The target is nuclear receptor NHR-99, from unclassified Massilia, possibly a single domain of it.

Target sequence: MERNIAESLMQNAQELNSTLNKICQTIEKIEGEELKREMRSGVAMVMSEAYFRLMHPIIAAHPDLDPDIDQSSGKD

Starting nanobody, numbered sequentially along the chain: QVQLQESGGGLVQAGGSLRLSCAASGTISNIAGMGWYRQAPGKEREFVATILSNGSTGYADSVKGRFTISRDNAKNTVYLQMNSLKPEDTAVYYCAVLRRSRRNPNYLRGYWGQGTQVTVSS

The two are predicted to dock like this:
């Protein structure tokens, strides 16, 4: 995987996580308990799979793009 | 630096039950979710179940109705109650933890445990 592609995918994956957080919040406003439970299940699965299917392969290919790496700039 | 300790695996007859546990320690602030994946020989690691910090749970279709995920927030421990086990459930089960970055909560980082073997005999 070319580095510039990996960097773009990492940025896009972080935006996806931000959107998934907003979806989690919106789901809590659903009034029907059965539908709310179904949507909670869906978003929980998507969040888990988004990391382990998308971000994990990027970090495996380019370990220095790991957001948990302690850098001199202090970015996570 | 999240350390994960799985337990509860073993050999069980088809139709039986097992309860897996996974305790998280180390840098465990800001856990977004905890869950389980599994890997059978010659296959890719596959999603089993997850529970998010807000209590939402998700399950793979193949285990829905048979497996129940739960957590103890005080102990940072996730459990997987596995009922009505089938030979197809034979795999190494891996605890998975999603943690939010301390600087940017939109940055998720996942950690794997070492795995615990579950073997279901016919």
């Amino acid at each position: 995987m070319e580095r510039n592609i990996a960097e773009s995918l990492m940025q896009n994956a972080q935006e996806l996580n931000s959107t998934l957080n907003k979806i989690c919040q919106t789901i809590e406003k659903i009034e029907g308990e059965e539908l709310k439970r179904e949507m909670r299940s869906g978003v929980a699965m998507v969040m888990s799979e988004a990391y382990f299917r998308l971000m994990h392969p990027i970090i495996a290919a380019h370990p220095d793009l790991d957001p948990d790496i302690d850098q001199s700039s202090g970015k996570d | 630096q999240v350390q994960l300790q799985e337990s509860g695996g073993g050999l069980v007859q088809a139709g039986g039950s097992l309860r897996l546990s996974c305790a998280a320690s180390g840098t465990i602030s800001n856990i977004a979710g905890m869950g389980w994946y599994r890997q059978a020989p010659g296959k890719e690691r596959e999603f089993v179940a997850t529970i998010l910090s807000n209590g939402s749970t998700g399950y793979a279709d193949s285990v829905k109705g048979r497996f129940t995920i739960s957590r103890d927030n005080a102990k940072n421990t996730v459990y997987l109650q596995m009922n009505s086990l089938k030979p197809e459930d034979t795999a190494v089960y891996y605890c998975a933890v999603l943690r939010r970055s301390r600087r940017n909560p939109n940055y998720l980082r996942g950690y794997w445990g070492q795995g615990t073997q579950v073997t279901v005999s016919s």

All structures and effects on binding here are computed, not measured, and reflect a model's judgement of the interface.

## Design 1: position 103

What does p.Arg103Leu do in the nanobody's CDR3 loop?

Result: The edit is predicted to be harmless. Neither side chain holds a steady contact with the target, which may be why the charge is dispensable. The starting design remains the current lead.

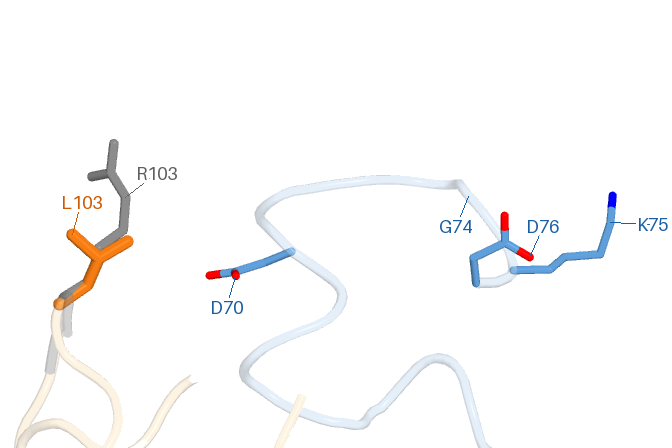
The p.Arg103Leu edit near target Asp70, Lys75 and Asp76, with the old side chain gray, the new one orange and target residues blue. Dashes in these pictures mark polar contacts in a single prediction; some don't hold up in repeat predictions, and the text doesn't count them.

## Design 2: position 58

How does CDR2 respond to p.Gly58Gln?

Result: A weaker binder is expected. Gly58 only grazes target Ser41 and Ala44, and with glutamine the nanobody cannot be placed confidently. A polar side chain may fit poorly here.

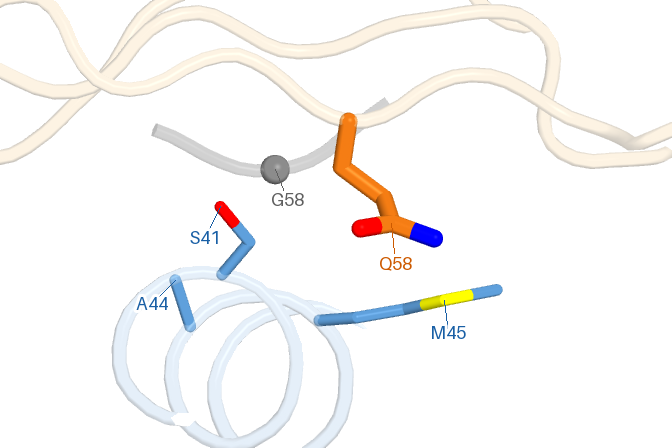
The p.Gly58Gln edit beside target Ser41, Ala44 and Met45.

## Design 3: positions 107 and 110

What happens when CDR3 takes p.Tyr107Asn and p.Gly110Thr together?

Result: The pair is predicted to be harmful. In the current lead, Tyr107 rests against target Gln14 and Pro67, and the Gly110 backbone hydrogen-bonds to target Tyr51. The variant has no reliable pose, and either edit could be responsible.

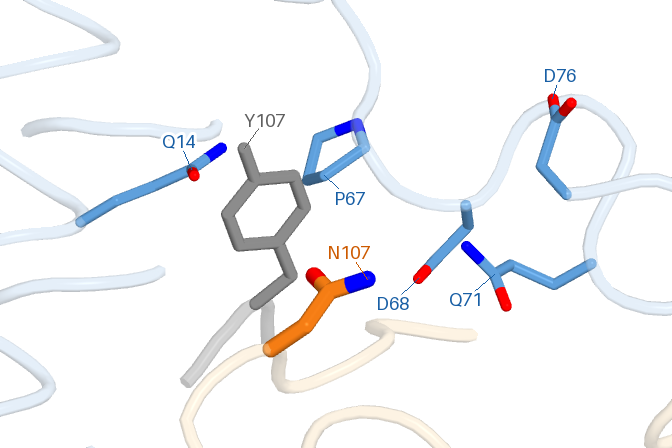
The p.Tyr107Asn edit with target Gln14, Pro67 and Asp68.

## Design 4: positions 58 and 103

How does p.Gly58Asp in CDR2 fare alongside p.Arg103Ile in CDR3?

Result: This design is expected to bind more weakly. Its placement is uncertain, so no new contacts can be read. Since position 103 accepted leucine, suspicion falls on the charge at 58, though this is untested alone.

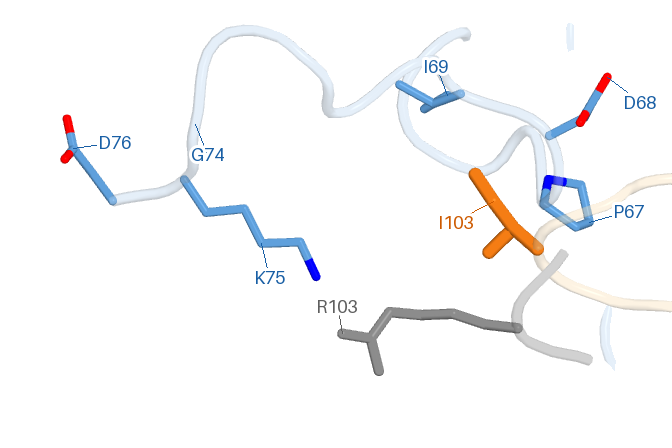
The p.Arg103Ile edit near target Pro67, Asp68 and Ile69.

## Design 5: position 107

What follows from p.Tyr107Arg in CDR3?

Result: Predicted binding is about the same. Arginine lies against target Gln14 and Pro67 as tyrosine did, its long chain plausibly standing in for the ring. The current lead keeps tyrosine.

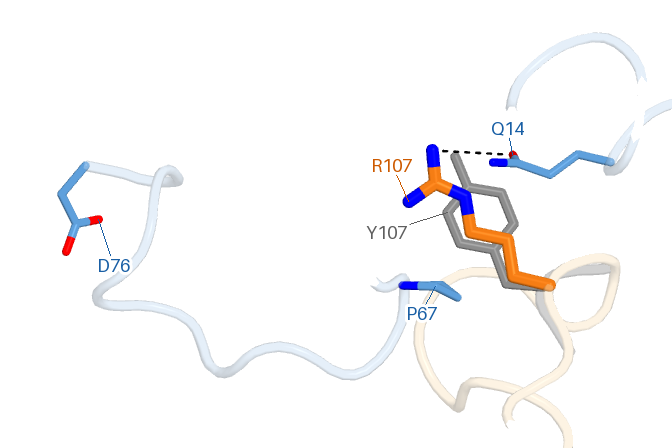
The p.Tyr107Arg edit beside target Gln14 and Pro67.

## Design 6: positions 58 and 108

What comes of combining p.Gly58Leu in CDR2 with p.Leu108Phe in CDR3?

Result: The combination is predicted to be harmless, but is not kept. Leu58 brushes target Ser41 and Met45, while residue 108 trades target Asn17 for Met47. Binder Tyr107 gains contacts as Thr50, Ser56 and Leu98 lose some, perhaps evening things out. In this pairing, position 58 has room for a nonpolar side chain.

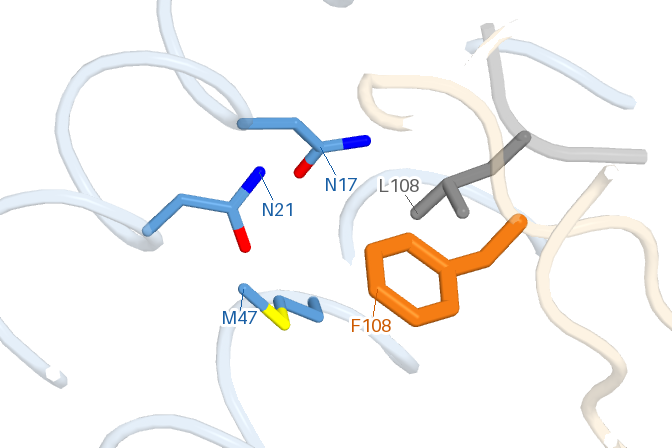
The p.Leu108Phe edit with target Asn17, Asn21 and Met47.

## Design 7: position 111

What does p.Tyr111Arg do at the end of CDR3?

Result: A stronger binder is expected, and it becomes the current lead. Tyrosine's hydrogen bond to target Asp68 disappears, and arginine makes no steady contact. The benefit may come from the loop resettling: binder Arg103 now packs against target Pro67, Asn106 against Gln14, and Tyr107 against Ile59.

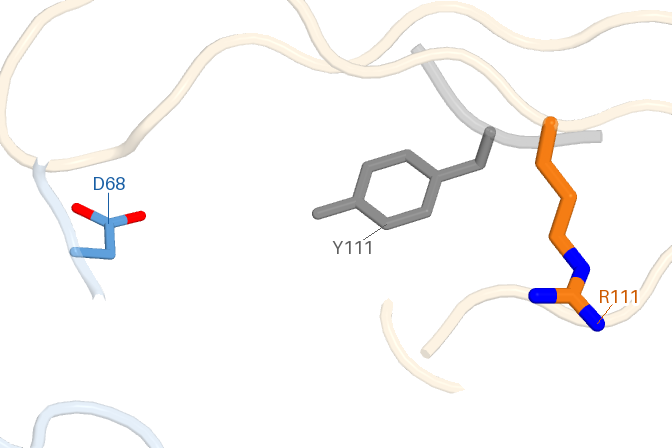
The p.Tyr111Arg edit near target Asp68.

## Design 8: position 101

How does p.Ser101Lys affect CDR3?

Result: It is predicted to be harmful. Ser101 sits against target Pro67 and hydrogen-bonds to Asp68, whereas lysine holds neither, despite a charge complementary to aspartate. Binder Asn104 and Asn106 also let go of target Gln14, suggesting that the small hydroxyl helps position the loop.

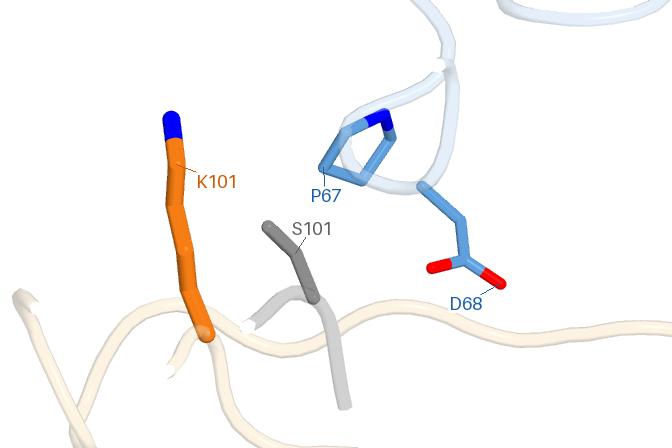
The p.Ser101Lys edit beside target Pro67 and Asp68.

## Design 9: positions 108 and 110

What if CDR3 carries both p.Leu108Val and p.Gly110His?

Result: A much weaker binder is expected. In the current lead, Leu108 nestles against target Asn17, Tyr51 and Met55, and the Gly110 backbone bonds to Tyr51. No dependable pose emerges for the variant. Valine may fall short, or histidine may crowd the backbone bond; the pair cannot tell us which.

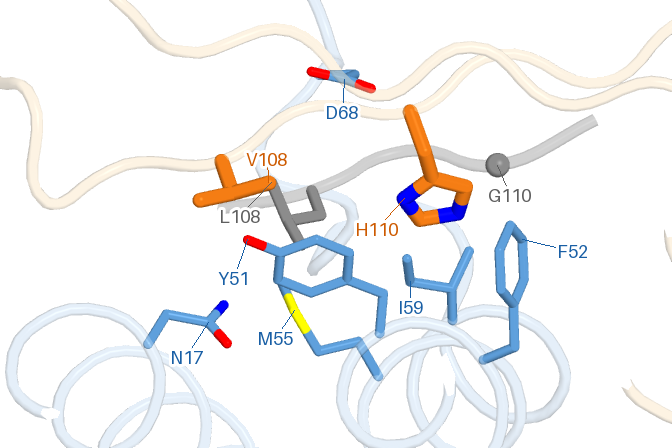
The p.Leu108Val and p.Gly110His edits with target Asn17, Tyr51 and Met55.

## Design 10: position 56

What is the effect of p.Ser56Phe in CDR2?

Result: This is expected to be a much stronger binder, and it takes over as the current lead. Serine touched only target Arg40, while phenylalanine also reaches Cys24, Glu28 and Val43. The ring probably buries a nonpolar patch that includes the carbon chains of the charged residues, outweighing the lost hydrogen bond between binder Arg100 and target Asn21.

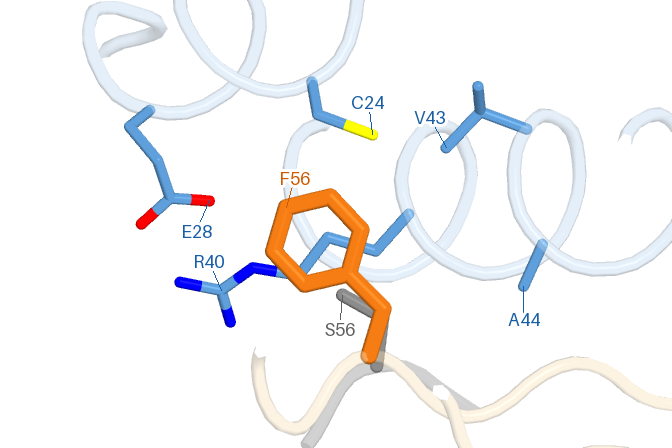
The p.Ser56Phe edit among target Cys24, Glu28, Arg40 and Val43.

## Design 11: positions 58 and 103

How do p.Gly58Gln in CDR2 and p.Arg103Trp in CDR3 behave together?

Result: They are predicted to be very harmful. Arg103 by now lies against target Pro67 and Asp68, bonding to the latter through its backbone. The variant's pose is uncertain. Glutamine at 58 was already unfavorable alone, so tryptophan's share is unknown.

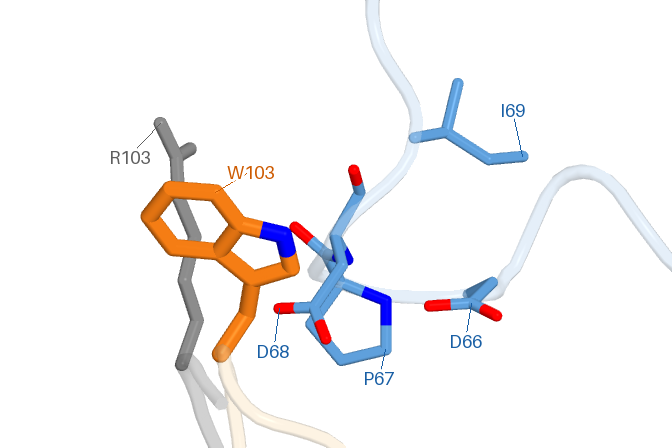
The p.Arg103Trp edit, laid onto the earlier design's pose, near target Asp66, Pro67 and Asp68.

## Design 12: position 58

What does p.Gly58Lys bring to CDR2?

Result: Binding is expected to be far weaker, and no trustworthy pose is found. Where glycine skims target Ser41 and Ala44, lysine would probably press a charge against a largely nonpolar stretch of helix.

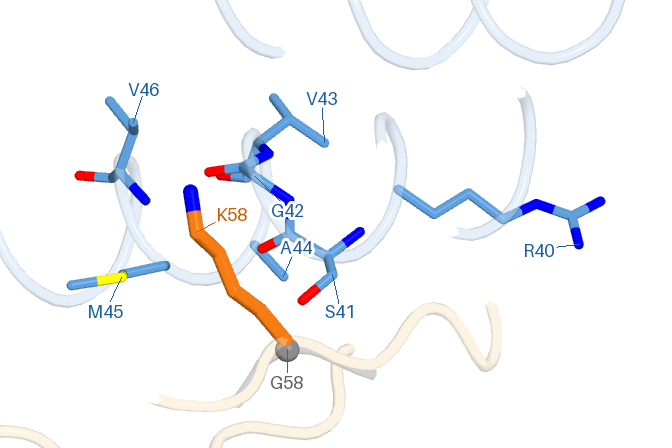
The p.Gly58Lys edit, laid onto the earlier design's pose, by target Ser41, Ala44 and Met45.

## Design 13: positions 52 and 107

What happens with p.Leu52Met in CDR2 and p.Tyr107Met in CDR3?

Result: The prediction is a weaker binder. Met52 keeps leucine's contact with target Ala44 and adds Met47. Tyr107, however, now occupies a pocket formed by target Met10, Ile59, Leu65, Asp66 and Pro67, while Met107 reaches only Gln14 and Pro67. Leaving that pocket is the likelier cost, although the edits are not separated.

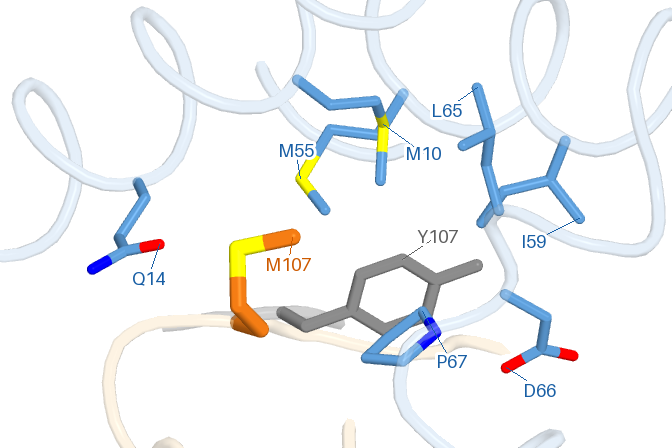
The p.Tyr107Met edit with target Met10, Gln14, Ile59, Leu65 and Pro67.

## Design 14: position 101

How does CDR3 take p.Ser101Arg?

Result: The edit is predicted to be harmful. Arginine stays against target Pro67 but exchanges serine's hydrogen bond to Asp68 for a salt bridge to Asp70. Binder Arg102 and Arg103 lose their backbone bonds to Asp68 too, and the new bridge apparently cannot make up for them.

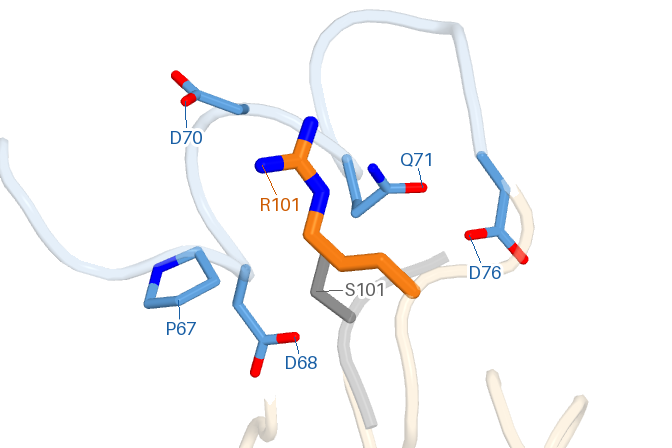
The p.Ser101Arg edit near target Pro67, Asp68 and Asp70.

## Design 15: positions 103 and 104

What do p.Arg103Lys and p.Asn104Asp do side by side in CDR3?

Result: They are predicted to be harmless, and the current lead stands. Lys103 retains arginine's contacts with target Pro67 and Asp68. Asp104, like asparagine, hydrogen-bonds to target Gln14 and touches Pro67. Similar shapes seem to do the same jobs.

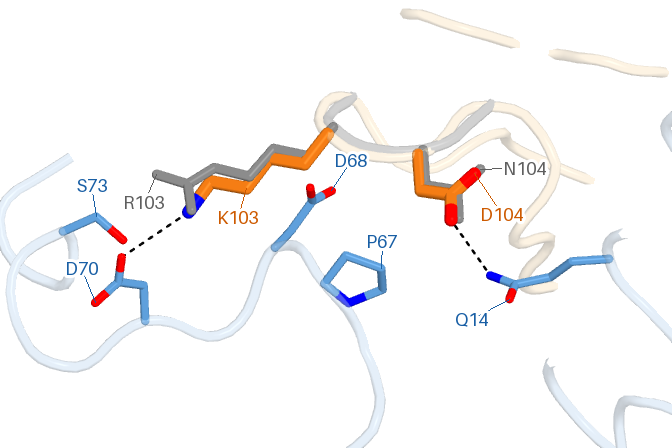
The p.Arg103Lys and p.Asn104Asp edits with target Gln14, Pro67 and Asp68.

## Design 16: positions 33 and 109

What follows when p.Gly33Ala in CDR1 joins p.Arg109Lys in CDR3?

Result: The pair is predicted to be helpful, and both edits enter the current lead. Residue 33 has no steady target contact before or after, and lysine preserves arginine's salt bridges to target Asp66 and Asp68. The contacts do not explain the gain, and neither edit can be credited alone.

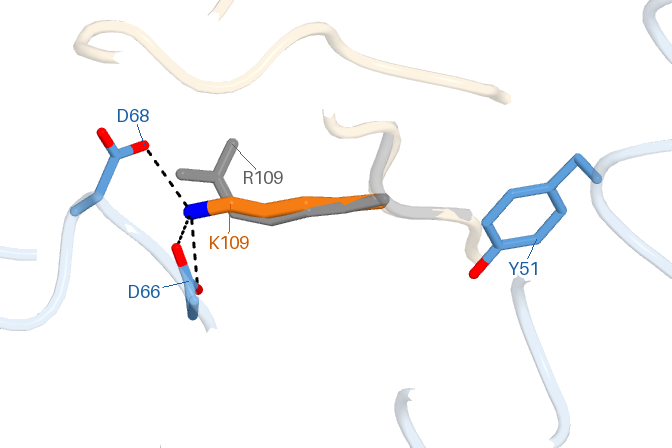
The p.Arg109Lys edit with target Tyr51, Asp66 and Asp68.

## Design 17: position 107

How does p.Tyr107Ile fare in CDR3?

Result: This design is expected to be a weaker binder. Isoleucine touches target Gln14 and Pro67 but gives up Met10, Ile59, Leu65 and Asp66. Tyrosine's reach seems to matter now that it fills this pocket, which it did not when arginine replaced it at no predicted cost.

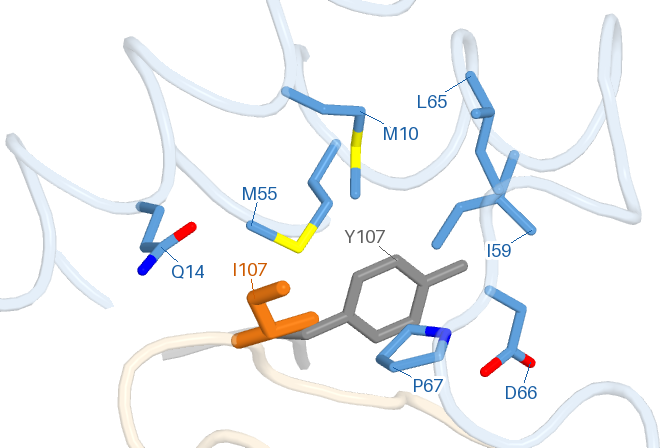
The p.Tyr107Ile edit with target Met10, Gln14, Ile59, Leu65 and Pro67.

## Design 18: position 101

What does p.Ser101Gly do to CDR3?

Result: It is predicted to be harmful. Glycine loses the packing against target Pro67 and only grazes Asp68. Lysine, arginine and glycine all forfeit serine's hydrogen bond to Asp68, which points to that bond as the feature that matters.

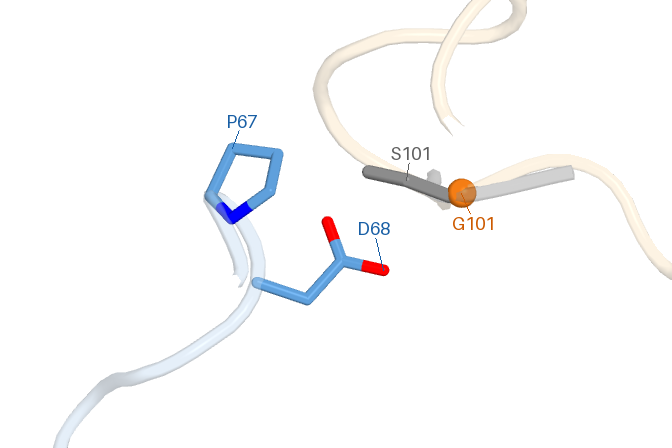
The p.Ser101Gly edit beside target Pro67 and Asp68.

## Design 19: position 58

What is the effect of p.Gly58Ser in CDR2?

Result: Weaker binding is expected. Serine goes well beyond glycine's light touch, hydrogen-bonding to target Ser41 and packing against Ser41, Ala44 and Met45. Yet binder Tyr59 loses its backbone bond to Ser41, so the hydroxyl may simply displace a better interaction.

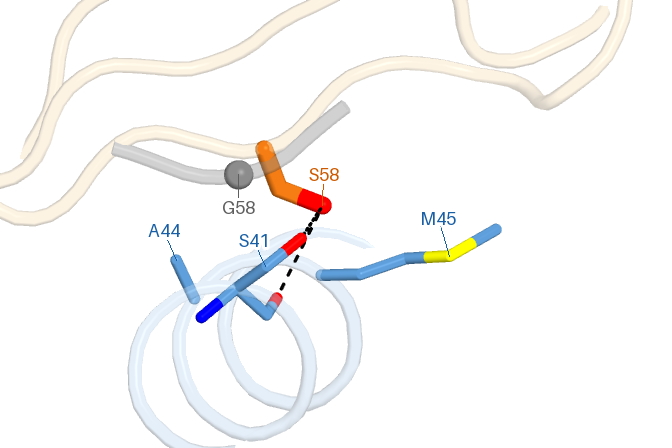
The p.Gly58Ser edit with target Ser41, Ala44 and Met45.

## What the predictions favor

The best overall is Design 16, which carries p.Gly33Ala, p.Ser56Phe, p.Arg109Lys and p.Tyr111Arg. It has a confidently modelled interface and is expected to be a much stronger binder than the start.

Its sequence: QVQLQESGGGLVQAGGSLRLSCAASGTISNIAAMGWYRQAPGKEREFVATILSNGFTGYADSVKGRFTISRDNAKNTVYLQMNSLKPEDTAVYYCAVLRRSRRNPNYLKGRWGQGTQVTVSS

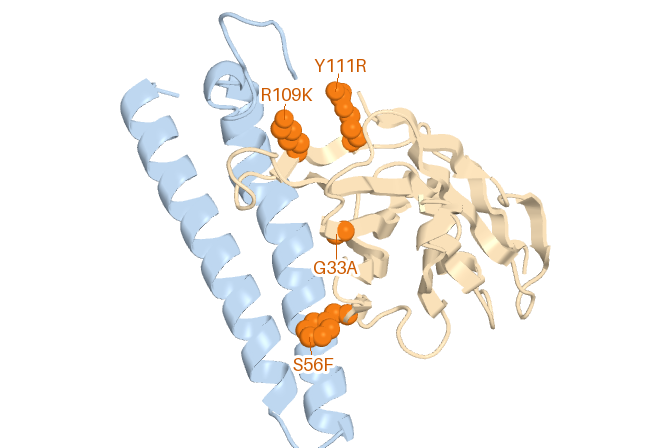
The whole final complex, with the target pale blue, the binder pale orange and side chains that differ from the start as orange spheres.

The predictions favor broad aromatic and nonpolar cover of the target's helices. Binder Phe56, the largest gain, lies over target Cys24, Glu28, Arg40 and Val43, and Tyr107 fills the pocket by target Met10, Ile59 and Leu65. Binder Leu108 covers target Tyr51 and Met55. Binder Tyr37, Phe47, Leu98 and Trp112, never varied, pack along the helix from target Met45 to Phe52.

At the target's acidic loop, the models favor serine at binder position 101 to bond with Asp68, and a positive side chain at 109 to pair with Asp66 and Asp68. Arginine is preferred to tyrosine at 111, apparently for indirect reasons, while 103 and 104 accept close substitutes.

They disfavor polar or charged side chains at binder position 58, replacing Ser101, and trading Tyr107 for a shorter aliphatic residue. Gly110 is best retained too, although its replacements were only tried alongside other edits.